# Reading a nanobody interface on Immunity protein 53, one replacement at a time

What are we trying to bind? The target is Immunity protein 53 from an unclassified Pelosinus bacterium, and the chain shown may be one domain of it. Immunity proteins typically protect bacteria from toxins made by their own kind.

Target sequence: MNVIKLLEEWYISNCEGDWEHDWNVKIQSVDMLGWLISINLVDTRVDGKEFPVYKVERSVDDWVHCKVENSIFNGSGGAGNLEEILIVFITWLVKVDKNFRKKK

The binder is a nanobody, a single antibody domain that reaches its target through three loops, CDR1, CDR2 and CDR3. Its residues are numbered sequentially along the chain.

Starting design: QVQLVESGGGLVRPGGSLRLSCAASGSSFKFLEMGWYRQAPGKQRELVARIFYVGFTDYADSVKGRFTISRDNAKNAVYLQMNSLKPEDTAVYYCNAIDILDLDAEYWGQGTQVTVSS

The two are predicted to dock like this:
Amino acid sequence: MNVIKLLEEWYISNCEGDWEHDWNVKIQSVDMLGWLISINLVDTRVDGKEFPVYKVERSVDDWVHCKVENSIFNGSGGAGNLEEILIVFITWLVKVDKNFRKKK
Amino acid sequence: QVQLVESGGGLVRPGGSLRLSCAASGSSFKFLEMGWYRQAPGKQRELVARIFYVGFTDYADSVKGRFTISRDNAKNAVYLQMNSLKPEDTAVYYCNAIDILDLDAEYWGQGTQVTVSS
Repeated sequence: MNVIKLLEEWYISNCEGDWEHDWNVKIQSVDMLGWLISINLVDTRVDGKEFPVYKVERSVDDWVHCKVENSIFNGSGGAGNLEEILIVFITWLVKVDKNFRKKK
Repeated sequence: QVQLVESGGGLVRPGGSLRLSCAASGSSFKFLEMGWYRQAPGKQRELVARIFYVGFTDYADSVKGRFTISRDNAKNAVYLQMNSLKPEDTAVYYCNAIDILDLDAEYWGQGTQVTVSS
């Protein structure tokens, strides 16, 4: 399974009520060769859970910044870093959401 | 697919320190949740510490403040620095890895003995 399928599974497992009617997950490319990801956490199982800010800068083109503010996950990164932004989010979900990807 | 080799165990006096190492080889290291479990005679195996590729950590309450888990992604290795050791820490310590993209893919090391005694 890959990070996209894990994101889909999490989205489906949390889709109840009005959450799914909003811009719950946005993935955008930006004109300076980068990515922005916004994920609305309101009414999900992880709303209010602590997110340690993740910042790495390996070069001018290779960087990832992720934080949670106002119940929104905000990730950004260089053009090659879309997968890493999603890995940061999924890794956090595995840590804080007891019902997501339970160990067998 | 993934092989885990522990080292660094031994005999130490109460209050002493040890550093455990776990080297991983085989499949991709970057998606592994890695950790240390321990098992004392007659007891169930218990989690000691976990670390994710992106650096998030989790500790058992009994070891918080005394043990530190870290990883070196360039060397495909995970370390457990154990300070202020107590006789209660005596156990076989096992390195563990789980692929966060495939939770059925769980791997264990052979174990390394840690003994804390006067």

Where does it sit? The site is mostly helical. One stretch, from Glu83 to Lys95, offers nonpolar Ile87, Val88, Ile90, Trp92 and Val94 alongside Thr91. Around it lie Met1 to Leu6, the Phe51 to Tyr54 segment, and a basic tail with Arg101 and Lys103. In the starting model, binder Phe52, Val54 and Phe56 in CDR2 cover much of the helix, Phe31 in CDR1 meets Glu83 and Ile87, and Leu101 and Leu103 in CDR3 reach the target's two ends.

Every structure and every ranking here is a computer's prediction; nothing has been measured at the bench. Each trial is compared with the reference, meaning the best-ranked design so far.

## Trial 1: Glu33→Val, Arg50→Val, Asp104→Arg

What happens if two charged residues become valine while an acid in CDR3 becomes a base? The trio ranks worse, and the reference is unchanged. Before the replacements, Glu33 forms a salt bridge with target Lys103, Arg50 sits uncomfortably near that same lysine, and Asp104 has no lasting contact. Afterwards the model offers no reliable placement, so new contacts cannot be read. Losing the acid at 33 probably hurts, since valine cannot pair with a lysine, but the three changes are not separated.

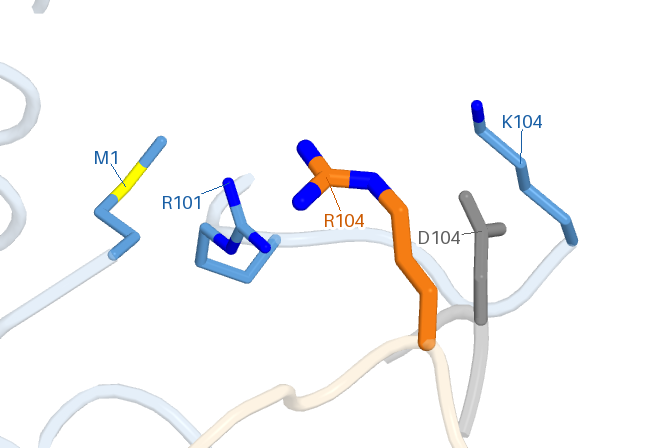
Asp104→Arg, with the old side chain gray, the new one orange and target Met1, Arg101 and Lys104 blue; the variant is laid onto the earlier design's pose. Each close-up shows one of several predicted models, with close polar atoms joined by dashes; a bond that most other predictions lack is treated as absent in the text.

## Trial 2: Arg50→Glu, Asp58→Glu, Asp104→Glu

Suppose instead that all three positions carry glutamate. Does the basic side of the target reward it? The calculation sees practically no difference, and the reference stays. Glu58 now makes a salt bridge with target Lys95, which Asp58 only grazes, while Glu50 and Glu104 find no stable partner. Elsewhere, Phe31 and Tyr53 gain contacts with target Glu84, and Tyr53 also packs against target Tyr54. But Phe52 loses Thr91 and Val94, and Val54 loses Tyr54. Perhaps the new polar contacts merely offset the lost packing.

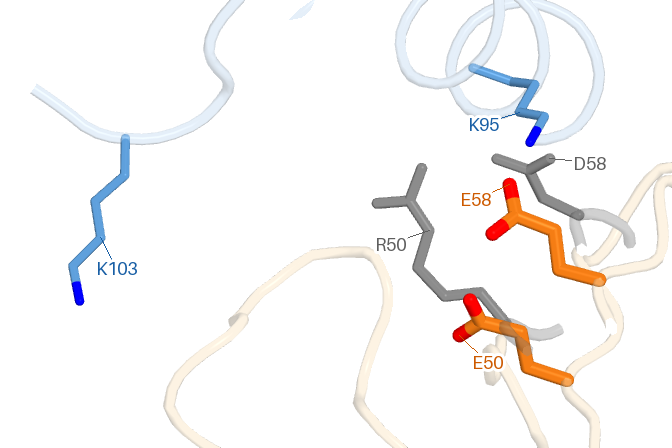
Asp58→Glu and Arg50→Glu, shown with target Lys95 and Lys103.

## Trial 3: Asp102→Tyr

Can an aromatic ring replace the acid at 102 in CDR3? On its own, this replacement is disfavored by the calculation, and Asp102 remains. The aspartate has only a light contact with target Arg101, and with tyrosine there the model no longer gives a dependable pose. An acid is the natural neighbor for an arginine, and neutral tyrosine gives up that charge match, which may be part of the reason.

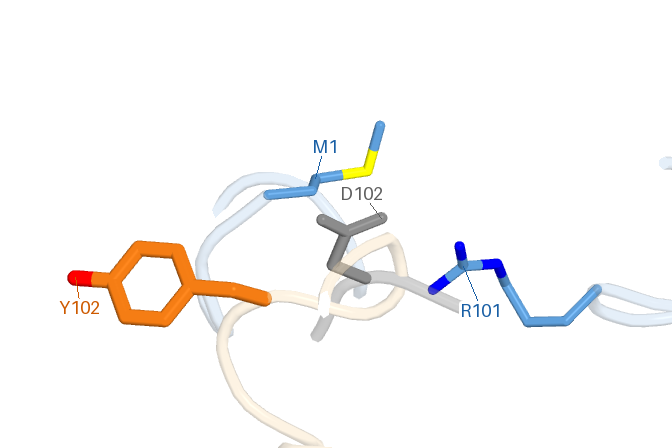
Asp102→Tyr, shown with target Met1 and Arg101.

## Trial 4: Lys30→Arg, Phe52→Tyr, Asp104→Phe

Two of these replacements look mild, one base for another and one aromatic for another; the third puts a large ring where an acid was. How do they fare together? They rank worse, so none is kept. Lys30 lies at the edge of target Glu83, Phe52 packs on Thr91, Val94 and Lys95, and Asp104 has no steady partner. The variant's placement is too uncertain to compare with these. Arginine keeps the positive charge at 30, and the contacts do not show which change does the damage.

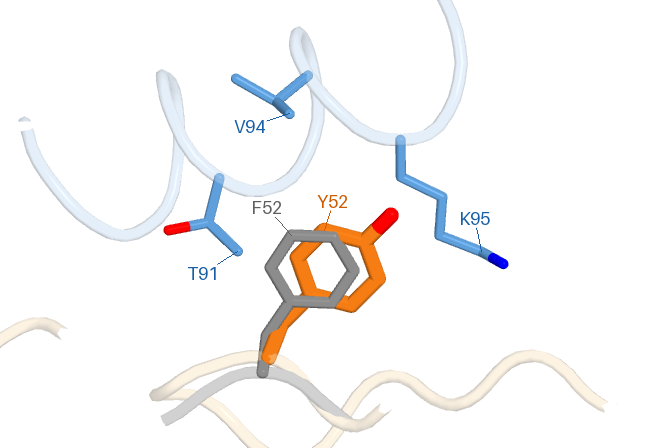
Phe52→Tyr, shown with target Thr91, Val94 and Lys95.

## Trial 5: Tyr53→Pro

What if the tyrosine at 53 in CDR2, which has no settled contact, gives way to proline? This single replacement ranks far better and becomes part of the reference. Pro53 itself only brushes target Thr91. Around it, Glu33 gains a salt bridge with target Arg101, although Arg50 now lies near that like-charged residue and Thr57 loses its backbone hydrogen bond to Lys95. These contacts hardly account for so large a gain. One possibility is that a smaller side chain lets the neighboring residues sit closer to the helix.

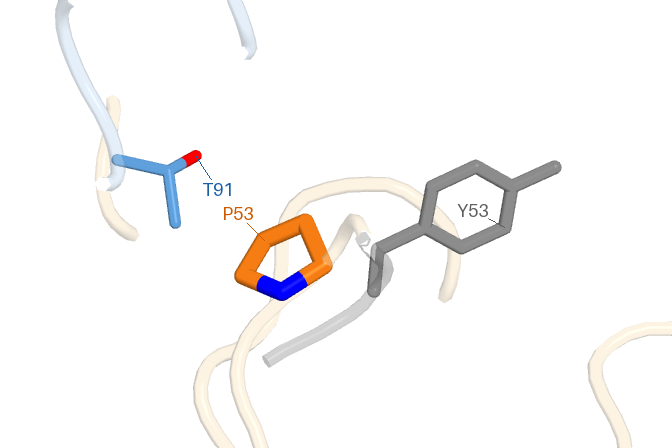
Tyr53→Pro, shown with target Thr91.

## Trial 6: Pro53→Phe

Would an aromatic ring at 53 do better than proline, given the nonpolar helix nearby? It ranks far worse, and Pro53 stays. Proline's touch on Thr91 is slight, yet with phenylalanine the model loses confidence in the whole arrangement. Since this is again a lone change, the effect belongs to position 53. Bulk is the likely problem, as both large aromatic residues tried here rank well below proline.

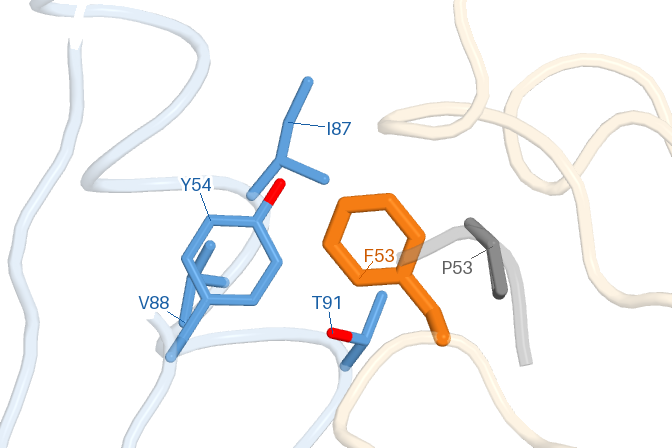
Pro53→Phe, shown with target Tyr54, Ile87, Val88 and Thr91.

## Trial 7: Phe52→Thr, Phe56→Trp, Ala105→Val

Now CDR2 shrinks at one position and grows at another, while CDR3 gains a slightly larger nonpolar residue. Is that a good exchange? The combination ranks better, and all three replacements are carried forward. Thr52 keeps Thr91 and Lys95 but gives up Val94. Trp56 keeps Phe51, Pro52, Thr91 and Trp92, adds Val88 and drops Lys95. Val105, like the alanine before it, touches nothing steadily.

Elsewhere, Lys30 gains a salt bridge with target Glu83, while Glu33 and Asp58 lose theirs with Arg101 and Lys95. Tryptophan's broad aromatic surface suits this nonpolar patch and may contribute, though the trial cannot isolate it.

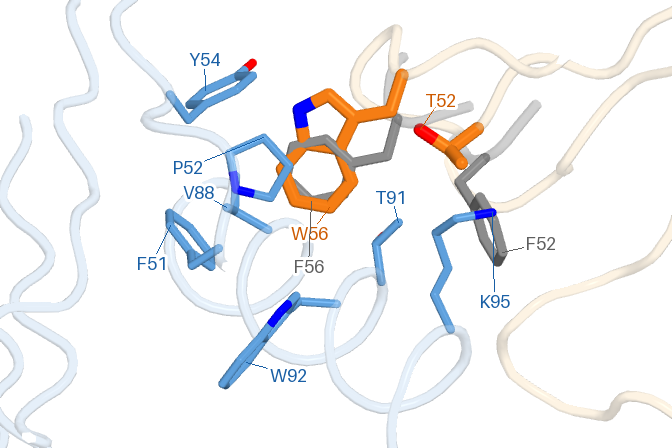
Phe56→Trp and Phe52→Thr, shown with target Phe51, Pro52, Tyr54, Val88, Thr91, Trp92 and Lys95.

## Trial 8: Val54→Met, Trp56→Thr, Leu103→Glu

How much can change at three packed positions at once? This set ranks far worse, and the reference holds. Val54 packs on target Tyr54, Ile87, Val88 and Thr91; Trp56 covers Phe51, Pro52, Val88, Thr91 and Trp92; Leu103 meets Val94 and Arg101. None of these contacts can be traced with confidence in the variant. Threonine is far too small to replace tryptophan's surface, a likely part of the loss, but the other two changes may matter as well.

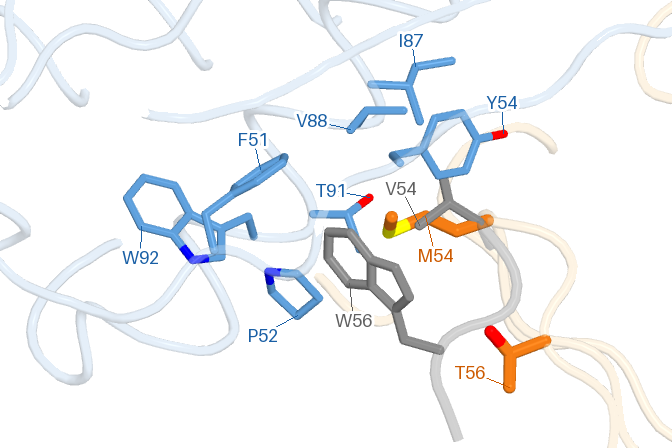
Val54→Met and Trp56→Thr, shown with target Phe51, Pro52, Tyr54, Ile87, Val88, Thr91 and Trp92.

## Trial 9: Glu33→Asp, Trp56→Leu, Leu101→Ser

Here an acid gets shorter, a tryptophan becomes leucine and a leucine becomes serine. Does the interface tolerate it? The calculation strongly disfavors the trio, and nothing is carried forward. In the reference, Glu33 just reaches target Lys95, Trp56 spans its five-residue patch, and Leu101 packs on Met1, Asn2, Val3 and Leu6. The variant has no pose worth reading in detail. Two of the three changes remove nonpolar surface from a nonpolar region, which probably counts against it.

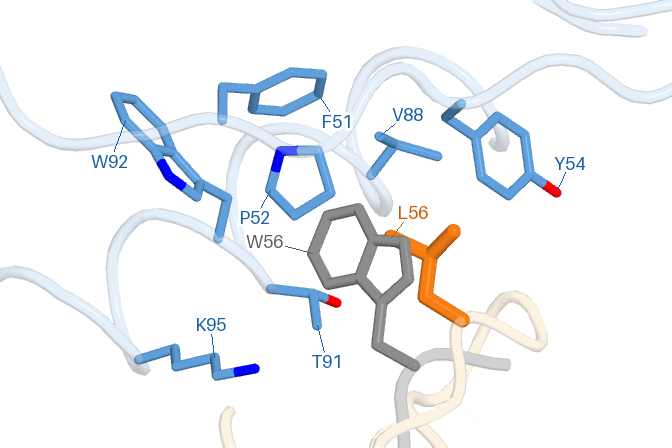
Trp56→Leu, shown with target Phe51, Pro52, Tyr54, Val88, Thr91, Trp92 and Lys95.

## Trial 10: Phe31→Tyr, Asp99→Ser, Glu106→Asp

What does one added hydroxyl at 31 bring, alongside two changes in CDR3? Together they rank better, and the reference takes up all three. Phe31 packs on target Ile87; Tyr31 keeps that contact, packs on Glu83 too, and forms a hydrogen bond with it. Neither Ser99 nor Asp106 has a stable contact, just like the residues they replace. Trp56 regains Lys95 and Ile100 reaches Ile90, while Leu101 loses Leu6. Tyrosine's mix of ring and hydroxyl fits a site where an acid borders a nonpolar residue, so it is a plausible contributor, not a proven one.

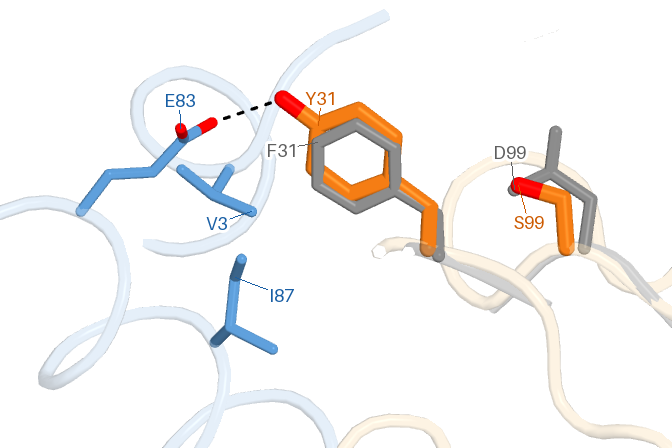
Phe31→Tyr and Asp99→Ser, shown with target Val3, Glu83 and Ile87.

## Trial 11: Trp56→Leu, Ile98→Gln, Ile100→His

Could leucine serve at 56 if two CDR3 isoleucines also turn polar? This version ranks far worse, leaving the reference as it is. Trp56 now packs on six target residues, from Phe51 and Pro52 across to Lys95. Ile100 packs on Ile90, and Ile98 has no steady contact. The model cannot place the variant convincingly. Leucine lacks tryptophan's aromatic breadth, a fair suspect, but polar histidine opposite Ile90 may be just as costly.

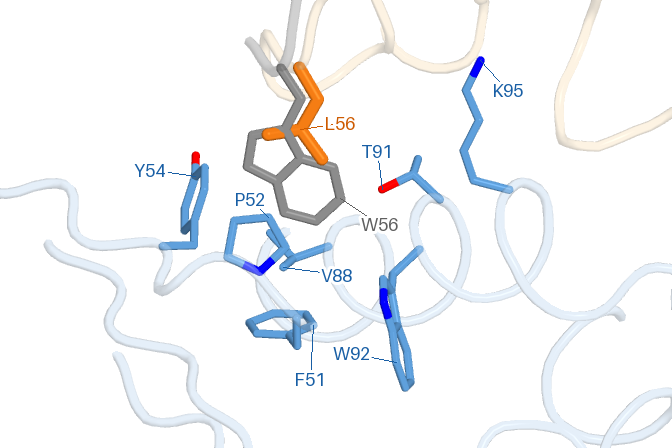
Trp56→Leu, shown with target Phe51, Pro52, Tyr54, Val88, Thr91, Trp92 and Lys95.

## Trial 12: Leu101→Lys

Does a lysine at 101 help if it can find hydrogen bonds? Tested alone, it ranks far worse, and Leu101 is retained. The leucine packs on target Asn2. Lys101 actually seems busier: its side chain packs on Met1 and hydrogen-bonds to that residue's backbone, while its own backbone hydrogen-bonds to target Arg101. In exchange, Tyr31 no longer packs on Glu83, and Trp56 loses Lys95. A charged side chain is probably a poor substitute for a nonpolar one here, and the extra contacts do not make up for it.

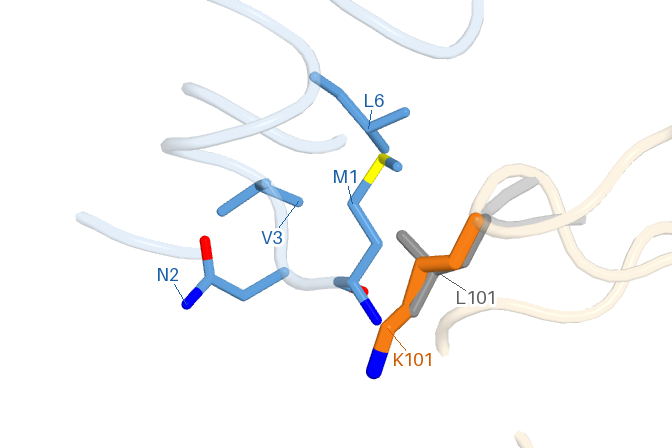
Leu101→Lys, shown with target Met1, Asn2, Val3 and Leu6.

## Trial 13: Tyr31→His, Leu101→Ile, Leu103→Asp

If the target's tail is basic, should an acid at 103 pay off, with histidine at 31 and isoleucine at 101? The set ranks far worse, and the reference is untouched. Asp103 does make a salt bridge with target Arg101, but it loses Leu103's packing on Val94. His31 keeps the hydrogen bond to Glu83 and the contact with Ile87, though it no longer packs on Glu83. Ile101 moves from Asn2 to Met1 and Leu6.

Glu33 gains a salt bridge with Lys95, while Trp56 loses that lysine and Ile100 loses Ile90. Perhaps the new charge pairs cannot repay the lost nonpolar packing.

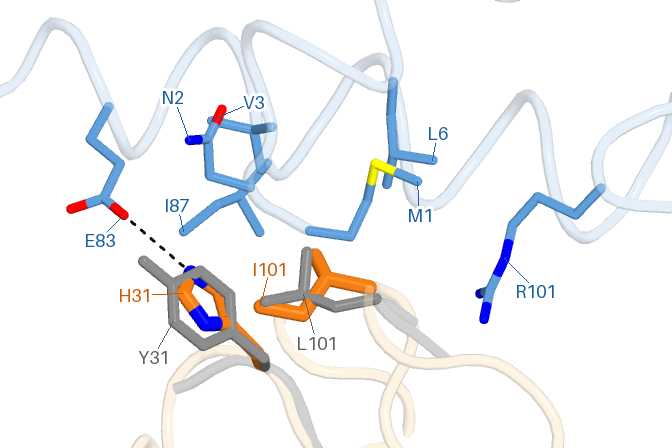
Leu101→Ile and Tyr31→His, shown with target Met1, Asn2, Val3, Leu6, Glu83, Ile87 and Arg101.

## Trial 14: Tyr31→Lys, Trp56→Tyr, Leu101→Met

Lysine at 31 would face an acid, tyrosine at 56 is still aromatic, and methionine at 101 is still nonpolar. Is resemblance enough? It is not: the trio ranks far worse and is dropped. The reference has Tyr31 bonded to Glu83 and packed on Ile87, Trp56 over its broad patch, and Leu101 on Asn2. For the variant, no trustworthy arrangement emerges. Tyrosine's smaller ring system may cover too little at 56, but the blame cannot be assigned.

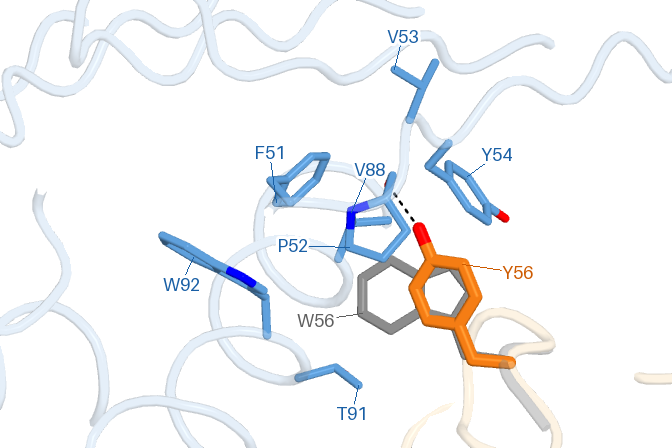
Trp56→Tyr, shown with target Phe51, Pro52, Val53, Tyr54, Val88, Thr91 and Trp92.

## Trial 15: Tyr31→Phe, Pro53→Leu, Leu101→Gln

What if position 31 returns to phenylalanine while 53 becomes leucine and 101 glutamine? This too is strongly disfavored by the calculation, and the reference survives intact. Phenylalanine cannot make Tyr31's side-chain hydrogen bond to Glu83. Pro53 only grazes Ile87 and Thr91, and Leu101 packs on Asn2. The model gives no firm pose for the replacements. Leucine's greater bulk at 53 may be one problem, but three simultaneous changes leave the question open.

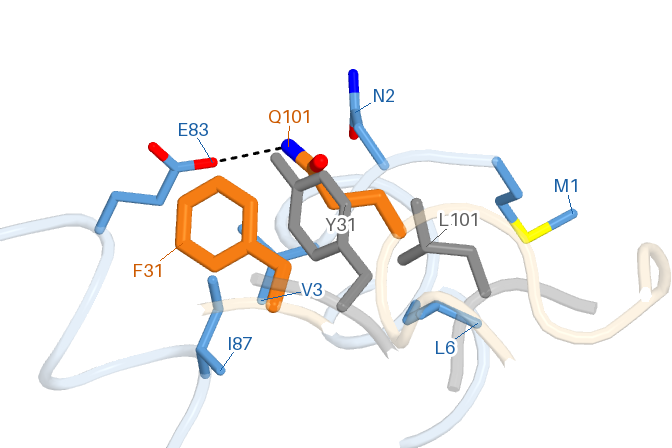
Leu101→Gln and Tyr31→Phe, shown with target Met1, Asn2, Val3, Leu6, Glu83 and Ile87.

## Trial 16: Lys30→Leu, Thr52→Asn, Leu103→Arg

Can position 30 do without its charge while position 103 acquires one? The calculation places this set far below the reference, which stays. Leu30 packs on Ile87 but gives up Lys30's salt bridge with Glu83. Asn52 still packs on Thr91, as Thr52 does. Arg103 keeps Val94 and Arg101, and its side chain adds a hydrogen bond to Arg101's backbone.

Leu101 gains Leu6 and Asp106 gains a salt bridge with Lys103, yet Tyr31 loses its packing on Glu83, and Trp56 loses Val88 and Thr91. Charge offers a possible reason: a good pair disappears at 30, and a base now faces a base at 103.

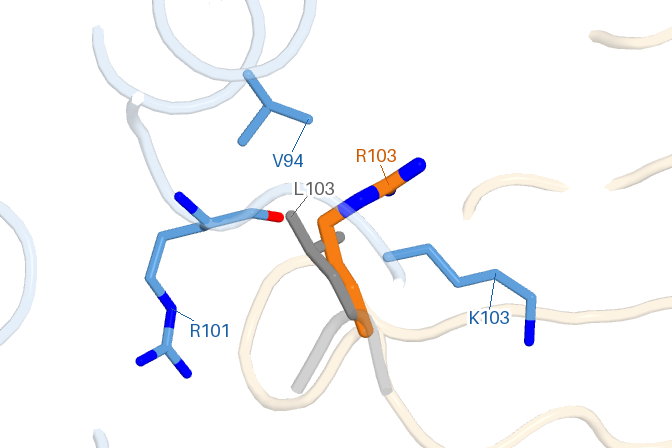
Leu103→Arg, shown with target Val94, Arg101 and Lys103.

## Trial 17: Ser28→Asp, Pro53→Ala, Ile98→Val

Is proline itself essential at 53, or will another small residue do, with changes at 28 and 98 alongside? The set ranks about level with the reference, which is kept. Ala53 has the same faint contacts with Ile87 and Thr91 as Pro53. Positions 28 and 98 have no steady target contact before or after. The simplest reading is that small size matters more at 53 than proline's special shape, although offsetting effects cannot be excluded.

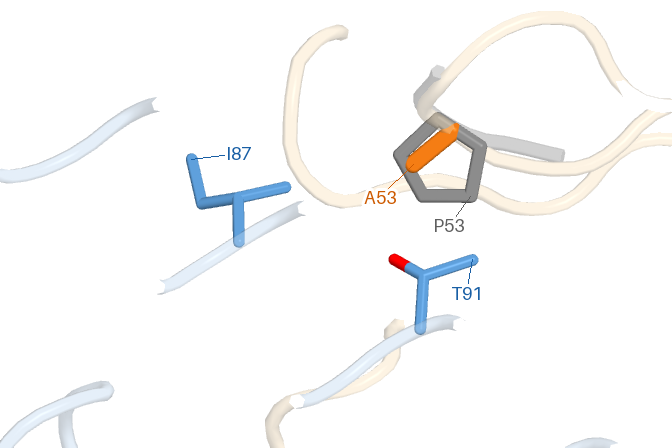
Pro53→Ala, shown with target Ile87 and Thr91.

## Trial 18: Val54→Tyr, Trp56→Tyr, Ile100→Leu

Would two tyrosines in CDR2, plus a leucine at 100, grip the site differently? They do, and the result ranks far worse, so the reference remains. Tyr54 of the binder keeps Tyr54, Ile87 and Val88 of the target, and adds a hydrogen bond from its own backbone to that target tyrosine, but it loses Thr91. Tyr56 packs only on target Tyr54, with a side-chain hydrogen bond to Val53's backbone; all six of Trp56's packing partners are gone. Leu100 trades Ile90 for Val94, and Glu33 gains a salt bridge with Lys95. The lost packing at 56 is a reasonable suspect.

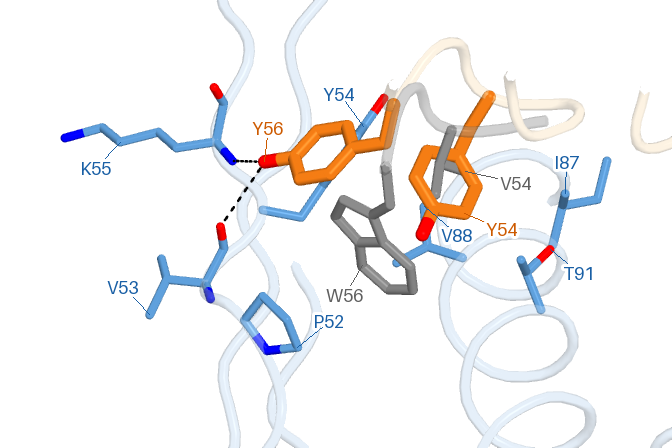
Trp56→Tyr and Val54→Tyr, shown with target Pro52, Val53, Tyr54, Lys55, Ile87, Val88 and Thr91.

## Trial 19: Tyr31→His, Val54→Gly, Asp104→Thr

Finally, what if position 54 loses its side chain altogether, while 31 becomes histidine and 104 threonine? The trio ranks far worse and is not adopted. Val54 packs on target Tyr54, Ile87, Val88 and Thr91; Tyr31 holds Glu83 and Ile87; Asp104 lightly meets Lys103. The model finds no dependable pose for the variant. Glycine has no side chain to fill valine's place, which probably contributes, but the other changes could too.

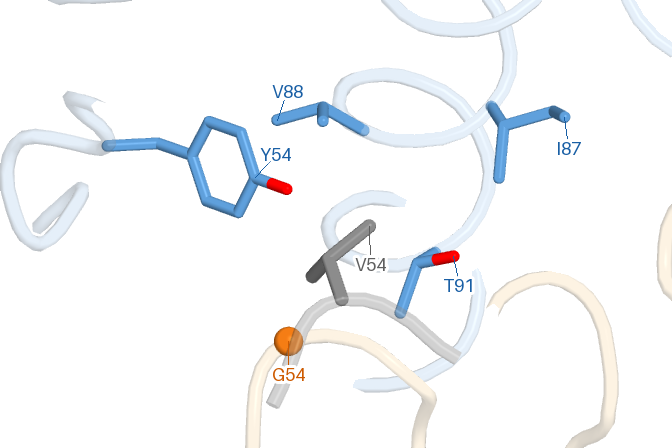
Val54→Gly, shown with target Tyr54, Ile87, Val88 and Thr91.

## The best design, and what this target wants

Which design stands at the end? It is the reference set in Trial 10, carrying Tyr31, Thr52, Pro53, Trp56, Ser99, Val105 and Asp106. It ranks far better than the starting design, and its modelled interface is confident.

Final design: QVQLVESGGGLVRPGGSLRLSCAASGSSFKYLEMGWYRQAPGKQRELVARITPVGWTDYADSVKGRFTISRDNAKNAVYLQMNSLKPEDTAVYYCNAISILDLDVDYWGQGTQVTVSS

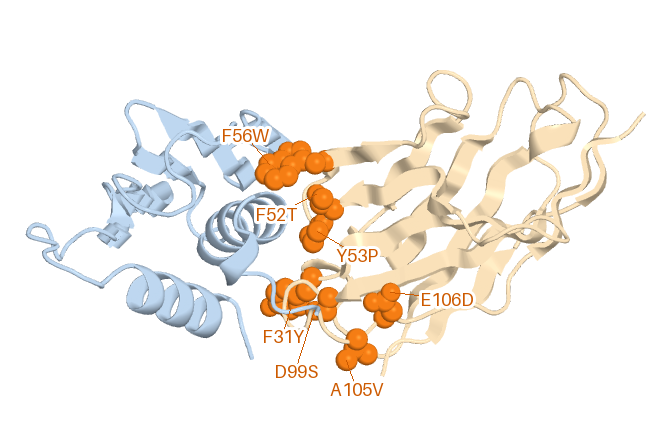
The whole final complex, with the target pale blue, the binder pale orange and the side chains that differ from the start as orange spheres.

So what do the predictions favor? At the center, they favor a broad aromatic residue at 56, where tryptophan covers Phe51, Pro52, Val88, Thr91, Trp92 and Lys95. Leucine, threonine and tyrosine all appear there in sets that rank far worse, though never alone. Beside it, compact, nonpolar Val54 fits the helix; methionine, tyrosine and glycine occur only in losing combinations. Position 53 gives the clearest lesson: keep it small. Proline far outranks tyrosine and phenylalanine in single replacements, and alanine appears tolerated. Threonine works at 52 within a favored set.

In CDR1, Tyr31 offers both a ring and a hydrogen bond to Glu83, while Lys30 supplies a matching charge. In CDR3, nonpolar residues carry the contacts: Ile100 on Ile90, Leu101 on Asn2, Leu103 on Val94 and Arg101. Lysine at 101 is clearly disfavored by itself. Even isoleucine and methionine there belong to losing sets, so nonpolar character alone may not be enough. Acids and a base at 103 also sit in losing sets.

What should be avoided? Mainly bulk at 53, and probably the loss of broad packing at 56 or of nonpolar contact in CDR3 for the sake of a new polar bond. Acids near the basic tail make chemical sense, and replacing Asp102 with tyrosine ranks worse, but several variants gain salt bridges and still fall behind. On this target, the predictions favor well-matched nonpolar packing first, with charge pairs at its edges.